Researcher: The target is a methyltransferase type 11 domain-containing protein from Legionellaceae: MLIERQIRQYRALNKWFHSPLGHFTAHEFLVNLDSTMEYSYGEILLQLGNCGDNPWLKKLNYMHKWIASPFYLANKKSQIECALNQLPLERNSIDCIIAPLTLEPFGSSLSLIDEIDRLLSPMGFVILLGINPWSLWGGAMKMGLLHCYDDTKVNMRTPFNLNRIFLQRGYRQYSLSSFCYIPPVSNPTLIKKLTFLDEIGKMLWPFPSGFYCYIAQKYQLIEPSLQIKLMSKPIKNYEAPLQPI

The starting nanobody, numbered sequentially along its chain, is: QVQLVETGGGLVQPGGSLRLSCTASGFTFSYFSMNWVRQAPGKGLEWLSLINGEGDTASYADSVKGRFTISRDNAKNTLYLQMNSLQPDDTAVYFCARSTAIILGNREAYFDHWGQGTQVTVSS

Predicted starting complex, target first:
């Protein structure tokens, strides 16, 4: 995936999270995470893509929280500006990777998932927010009504297909949850009127939920006597050479 | 074909000022963060400054903060470096560069395209 396409699509995603529908989606994702669960604790967390204010990060109790983005982020000190599928990080160095709606731009390409697998430490967690392709949200996305990815076609994966991809890489499903049964409307007043449907629980919708949260653990059977590798390197002062790639 | 061409170098007295320019072609300039990097005689490369694609956010190395100002004009596909209060240890070849990766918290940067560089000499 060309870097210029990543810049365009992930900038659009970031902007979308500031819309009324994006705020609703972010809140639903925040509520779906549980700060007491095993996946909520560790040393190094990496988020793939910036998603507005990233409100769910406060539920994740990691000592170091980094955001990777193909474009520069204002007011983010712990950021990596890079193509998301070619990160300059050591293998097995990240304890949790979170990808909130950030897999969809890569379509059928597995390059981002393979990068996640390279970076994730043994027994580390991956947290994925995805759009259900068979939902009203999936339909609206295919028709270009949501504008999440700069009207570029994306490939939405079912949670079954996503789980198969990670199972083939030795992961174990930790959890799968579904949420957001309201239709994808842009009117803030209408969003508020429809939120009671989510609070009532699983209403009799003719369509499935709009989003899912898939959490998997990188399973490793090998004895845990391995040395811990830290992601952070000391910043070399600017008396030392930069490394061209 | 990505091309970056630096201009504006020269000889200047200590305490003086100089403005460098970098003309970009072959890519969508406004999408990319752009950087200034220098190489002093007999030393390695030193990262100096970054500006985001929109031109509203900039970052500086501690060695040049307060003296150097990075800016860009996306209509002209041009990157600028205003250098003030120049000292002899600022003598170097100055490059504009497009980054493939920047790790801001670690102050690490990796570059895929460079200009030919422009010489700046500060001599008393």
């Amino acid at each position: 995936m060309l870097i210029e396409r990543q810049i365009r699509q992930y900038r659009a995603l970031n902007k979308w999270f500031h819309s009324p529908l994006g705020h609703f989606t972010a809140h639903e994702f925040l509520v779906n995470l549980d700060s007491t669960m095993e996946y909520s604790y560790g040393e190094i967390l990496l988020q793939l893509g910036n998603c507005g204010d990233n409100p769910w990060l406060k539920k994740l109790n990691y000592m170091h929280k980094w955001i990777a983005s193909p474009f520069y982020l204002a007011n983010k000190k712990s950021q990596i500006e890079c193509a998301l599928n070619q990160l300059p990080l050591e293998r097995n160095s990240i304890d949790c990777i979170i990808a909130p709606l950030t897999l969809e731009p890569f379509g059928s390409s597995l390059s981002l998932i393979d990068e996640i697998d390279r970076l994730l430490s043994p027994m580390g967690f991956v947290i994925l927010l995805g759009i259900n392709p068979w939902s009203l949200w999936g339909g609206a996305m295919k028709m270009g009504l949501l504008h999440c990815y700069d009207d570029t076609k994306v490939n939405m994966r079912t949670p079954f297909n996503l789980n198969r991809i990670f199972l083939q890489r030795g992961y174990r499903q930790y959890s799968l949850s579904s949420f957001c049964y309201i239709p994808p409307v842009s009117n803030p007043t209408l969003i508020k009127k429809l939120t009671f449907l989510d609070e009532i629980g699983k209403m009799l919708w003719p369509f499935p939920s709009g989003f899912y949260c898939y959490i998997a653990q990188k399973y490793q059977l090998i004895e845990p006597s391995l040395q811990i590798k830290l992601m952070s390197k000391p910043i070399k002062n600017y008396e030392a050479p930069l490394q061209p790639i | 074909q990505v091309q970056l061409v630096e201009t504006g170098g020269g000889l200047v007295q200590p305490g003086g000022s100089l403005r460098l320019s970098c003309t970009a072609s072959g890519f969508t300039f406004s999408y990319f963060s752009m950087n200034w990097v220098r190489q002093a005689p007999g030393k390695g490369l030193e990262w100096l400054s970054l500006i985001n694609g929109e031109g509203d956010t900039a970052s500086y190395a501690d060695s040049v903060k307060g003296r150097f100002t990075i800016s860009r004009d996306n209509a002209k596909n041009t990157l600028y470096l205003q250098m003030n209060s120049l000292q002899p240890d600022d003598t170097a070849v100055y490059f504009c560069a497009r980054s493939t990766a920047i790790i801001l918290g670690n102050r690490e940067a990796y570059f895929d395209h460079w200009g030919q560089g422009t010489q700046v000499t500060v001599s008393s």

Modeller: All structures, and all verdicts on binding, are computed rather than measured.

Researcher: What does glycine in place of Glu108, in the nanobody's CDR3, do?

Modeller: It is computed to be unfavorable, so the starting design remains the reference. Glu108 has no consistent target contact, yet the mutant cannot be placed reliably. Lost contacts don't explain this; glycine may make the loop too flexible.

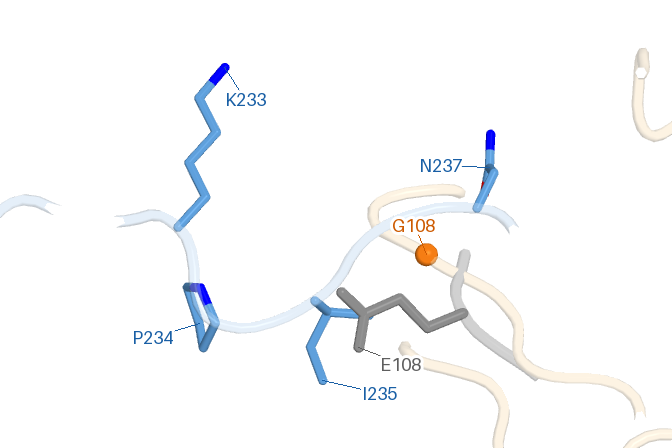
Glycine (orange) in place of Glu108 (gray), with target residues Lys233, Pro234, Ile235 and Asn237 in blue. In every panel, a dashed line is a polar contact in that particular model; the text counts only contacts that most of the models share.

Researcher: And alanine in place of Tyr110, in the same loop?

Modeller: That mutant is predicted to bind more tightly and becomes the reference. Tyr110 rests against the target's Pro88. With alanine the nanobody shifts: Ala110 meets the target's Tyr238, Ala240 and Leu242, and the nanobody's Ala101 also reaches Tyr238. Removing the bulky ring probably lets CDR3 settle against the target's C-terminal stretch.

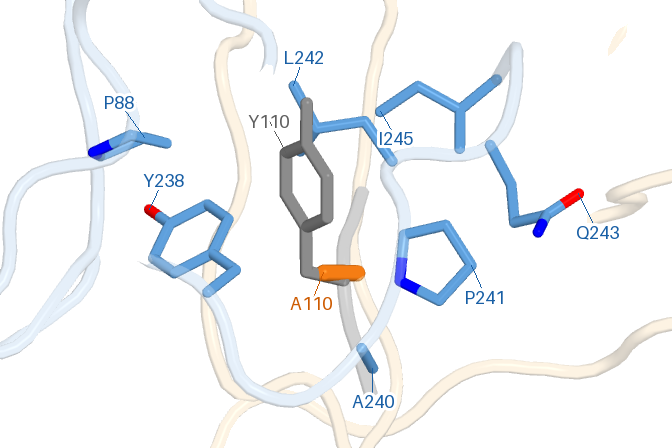
Alanine in place of Tyr110, with target residues including Pro88, Tyr238, Ala240 and Leu242.

Researcher: With Ala110 kept, what about aspartate in place of Leu104 in CDR3?

Modeller: Predicted binding is far weaker. Leu104 lies against the target's Gln79, and their backbones share a hydrogen bond. The aspartate mutant has no dependable binding arrangement. A short, charged side chain is probably costly to withdraw from water here, and the target's Glu81 may repel it.

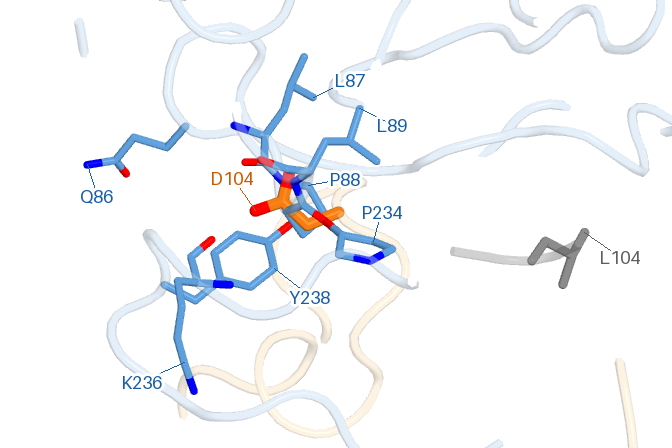
Aspartate in place of Leu104, overlaid on the reference pose, with target residues including Gln86, Pro88 and Tyr238.

Researcher: How does arginine in place of Tyr31, in CDR1, fare?

Modeller: It is computed to be strongly unfavorable. Tyr31 sits against Glu4 and Ile7 in the target's N-terminal helix, whereas the mutant's position on the target is uncertain. Although arginine could in principle pair with Glu4, it seems a poor replacement for a ring covering this helix.

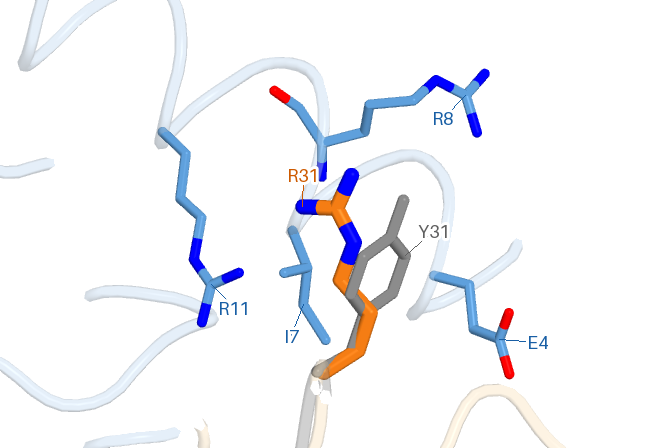
Arginine in place of Tyr31, overlaid on the reference pose, with target residues Glu4, Ile7, Arg8 and Arg11.

Researcher: What about isoleucine in place of Leu104?

Modeller: Predicted binding is essentially unchanged, so the reference keeps leucine. Isoleucine preserves both the packing and the backbone hydrogen bond with the target's Gln79, and also touches its Tyr72. A similar hydrophobic side chain appears acceptable, but that extra contact brings no clear benefit.

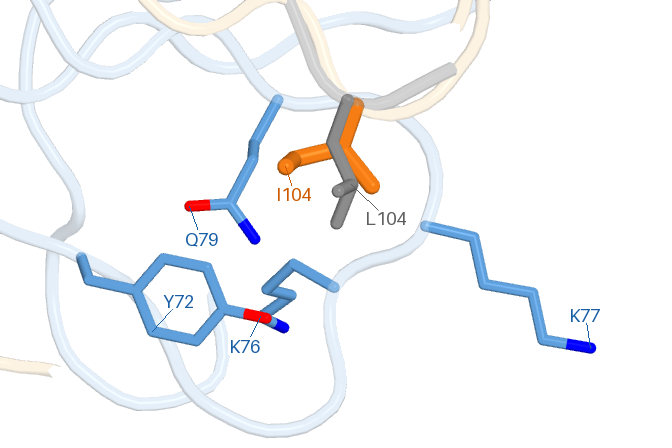
Isoleucine in place of Leu104, with target residues Tyr72, Lys76, Lys77 and Gln79.

Researcher: And aspartate in place of Tyr31?

Modeller: This mutant is predicted to bind much more weakly. Where tyrosine covers the target's Glu4 and Ile7, aspartate yields no trustworthy pose. It offers little nonpolar surface and may repel Glu4. Since both charges fare badly here, losing the ring is the likelier common cause.

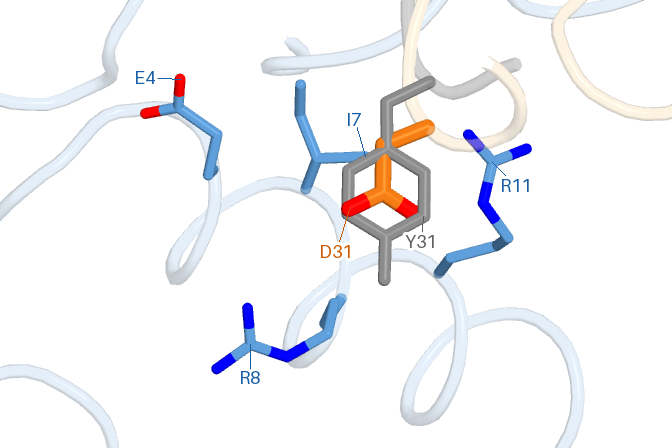
Aspartate in place of Tyr31, with target residues Glu4, Ile7, Arg8 and Arg11.

Researcher: What happens with tyrosine in place of Ile102, in CDR3?

Modeller: The substitution is computed to be highly unfavorable. Ile102 presses against Glu81 on a target strand and pairs with it through a backbone hydrogen bond. With tyrosine, no convincing complex emerges. Isoleucine's branched shape suits an extended backbone, and a long ring may not fit the same space.

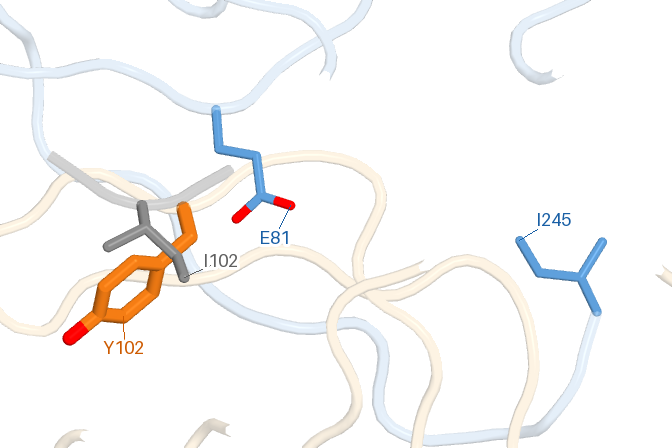
Tyrosine in place of Ile102, with target residues Glu81 and Ile245.

Researcher: And arginine in place of Ala109, further along CDR3?

Modeller: Much weaker binding is predicted. Ala109 makes a backbone hydrogen bond with the target's Gln243 and nestles against its Ile245; the mutant cannot be positioned with confidence. With the backbones so close, there may be little room for a long, charged side chain.

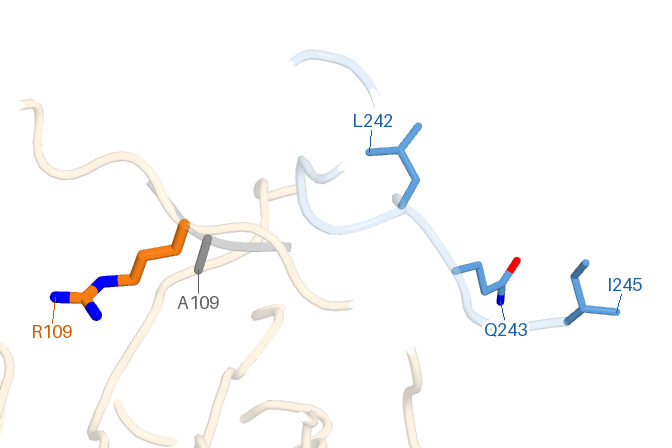
Arginine in place of Ala109, with target residues Leu242, Gln243 and Ile245.

Researcher: What does tyrosine in place of Leu104 do?

Modeller: This mutant is predicted to bind far more tightly and is the new reference. Tyrosine keeps leucine's packing and backbone bond with the target's Gln79, lies against Tyr72, and hydrogen-bonds to Glu81. Elsewhere, the nanobody's Arg107 gains a hydrogen bond to the backbone of the target's Ile245. Isoleucine also reaches Tyr72 without benefit, so the gain plausibly comes from the aromatic ring, its hydroxyl, or both.

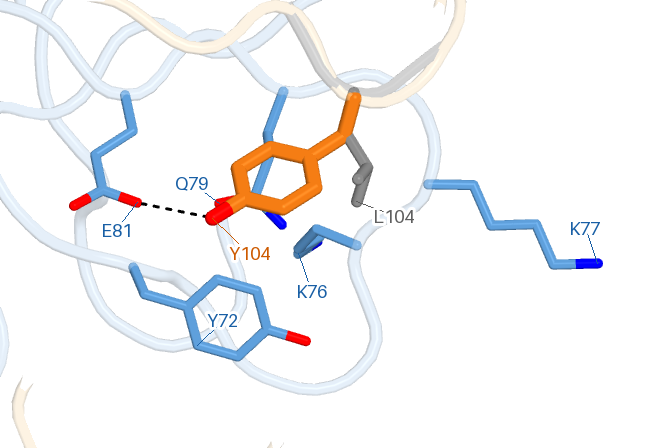
Tyrosine in place of Leu104, with target residues including Tyr72, Gln79 and Glu81.

Researcher: With Tyr104 and Ala110 present, what about phenylalanine in place of Tyr31?

Modeller: It is computed to be about neutral, and tyrosine stays. Both rings contact the target's Glu4, Ile7 and Arg8, suggesting that the ring matters here and the hydroxyl is dispensable. The nanobody's Thr100 loses its contact with the target's Tyr238, at no evident cost.

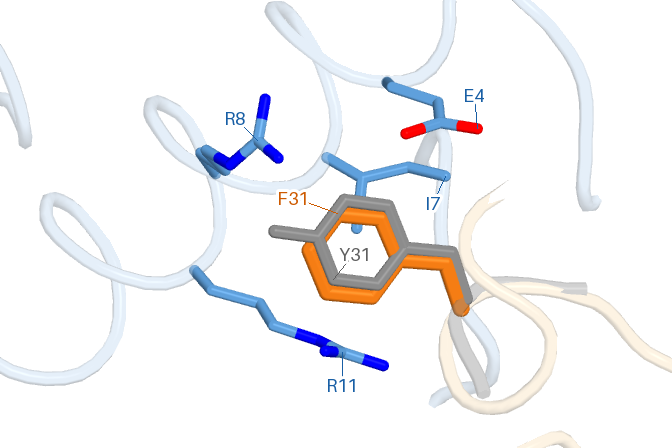
Phenylalanine in place of Tyr31, with target residues Glu4, Ile7, Arg8 and Arg11.

Researcher: And phenylalanine in place of Ile102?

Modeller: That mutant is predicted to bind far more weakly. The backbone bond to the target's Glu81 survives, but the packing against it disappears and the nanobody shifts. Its Trp47 and Arg107 lose, respectively, packing and a backbone-to-backbone bond with the target's Ile245, while its Thr100 leaves the target's Tyr238. Taken with tyrosine's result at 102, this points to ring bulk or shape as the problem.

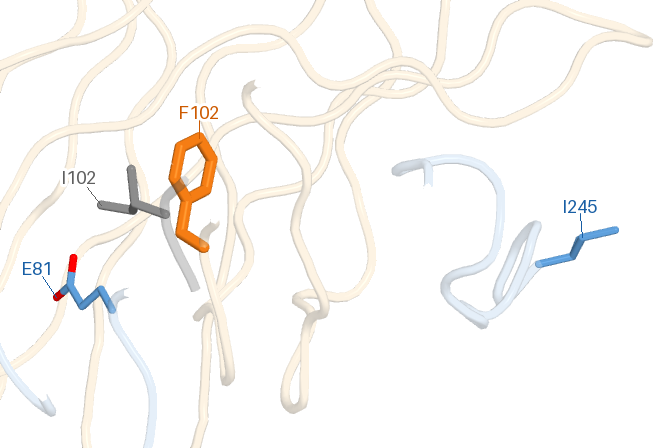
Phenylalanine in place of Ile102, with target residues Glu81 and Ile245.

Researcher: How does serine in place of Thr100, in CDR3, fare?

Modeller: It is computed to be favorable, and serine joins the reference. Threonine leans on the target's Tyr238, whereas serine only grazes Glu81, Cys82 and Ala83. These faint contacts don't account for the gain. Dropping a methyl group might help the loop sit more comfortably.

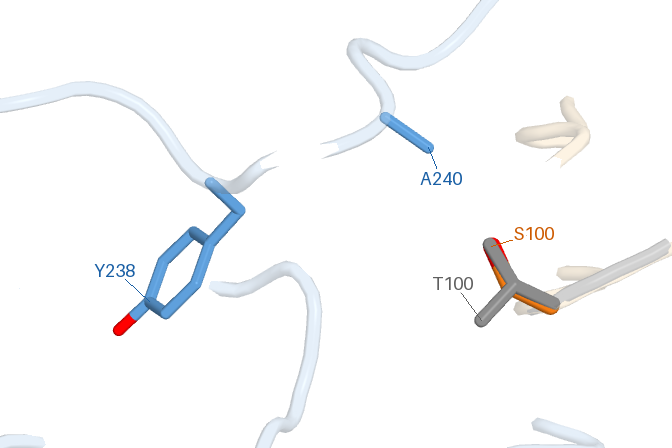
Serine in place of Thr100, with target residues Tyr238 and Ala240.

Researcher: What about valine in place of Glu108?

Modeller: Little change in binding is predicted, so glutamate remains. In this reference Glu108 touches the target's Leu242; valine does too, and adds Gln243. The charge seems unnecessary, which fits flexibility being glycine's problem, although that substitution belongs to a different reference.

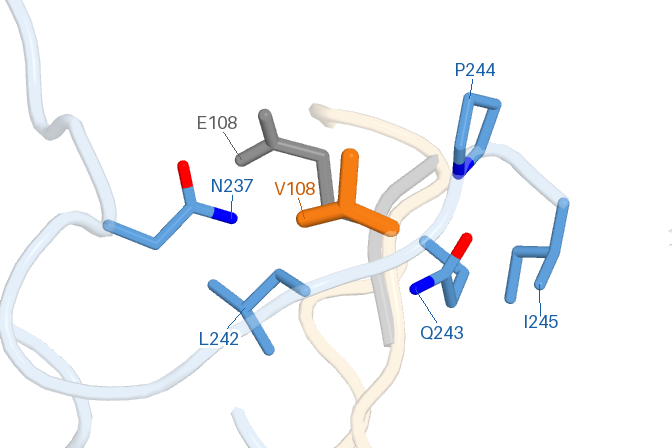
Valine in place of Glu108, with target residues including Leu242, Gln243 and Pro244.

Researcher: And asparagine in place of Thr28, in CDR1?

Modeller: The computed effect is strongly unfavorable. Thr28 hydrogen-bonds to the target's Glu4 through both backbone and side chain, while the mutant has no well-defined placement. Asparagine is also polar, but its longer amide probably cannot reproduce that double grip.

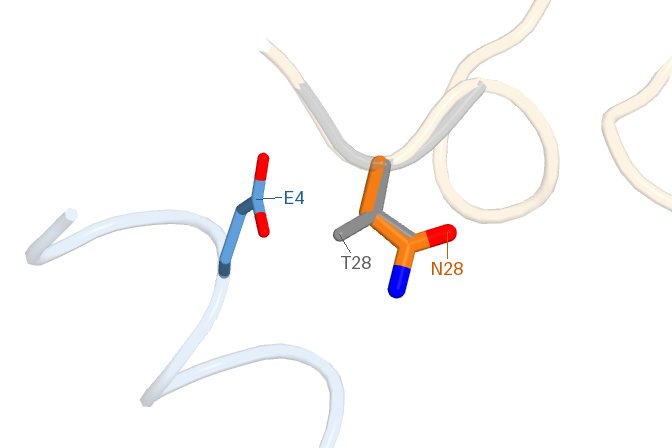
Asparagine in place of Thr28, overlaid on the reference pose, with target residue Glu4.

Researcher: Which design comes out best overall?

Modeller: The one with serine in place of Thr100, tyrosine in place of Leu104 and alanine in place of Tyr110. It is predicted to bind far more tightly than the start, with a confidently modelled interface: QVQLVETGGGLVQPGGSLRLSCTASGFTFSYFSMNWVRQAPGKGLEWLSLINGEGDTASYADSVKGRFTISRDNAKNTLYLQMNSLQPDDTAVYFCARSSAIIYGNREAAFDHWGQGTQVTVSS

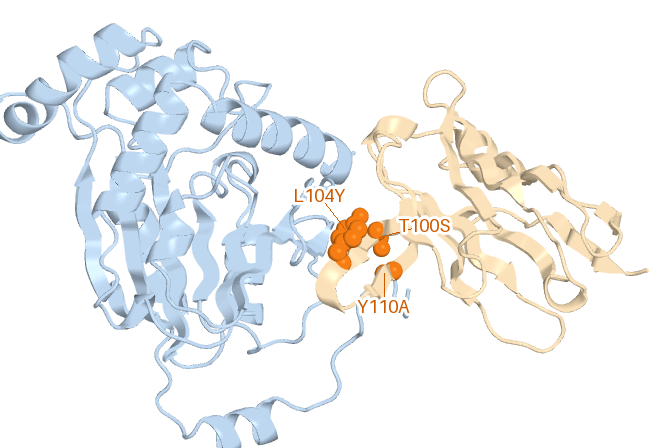
The final complex, with the target pale blue, the nanobody pale orange and the substituted side chains as orange spheres.

Researcher: What does this target want from a binder?

Modeller: The predictions favor a CDR3 that pairs backbone to backbone with two parts of the target. Nanobody residues 102, 104 and 105 bond to the target's Glu81, Gln79 and Lys77, while 107 and 109 bond to its Ile245 and Gln243. The nanobody's Ile103 adds hydrophobic contact with the target's Trp66, Ile80, Pro88 and Leu242. Within CDR3, the preferred side chains are isoleucine at 102, tyrosine at 104, and small ones at 100, 109 and 110; position 108 accepts glutamate or valine.

In CDR1, they favor threonine at 28 to hold the target's Glu4, and an aromatic ring at 31, beside Phe32, to cover the target's N-terminal helix. They argue against asparagine at 28, arginine or aspartate at 31, tyrosine or phenylalanine at 102, aspartate at 104, glycine at 108 and arginine at 109.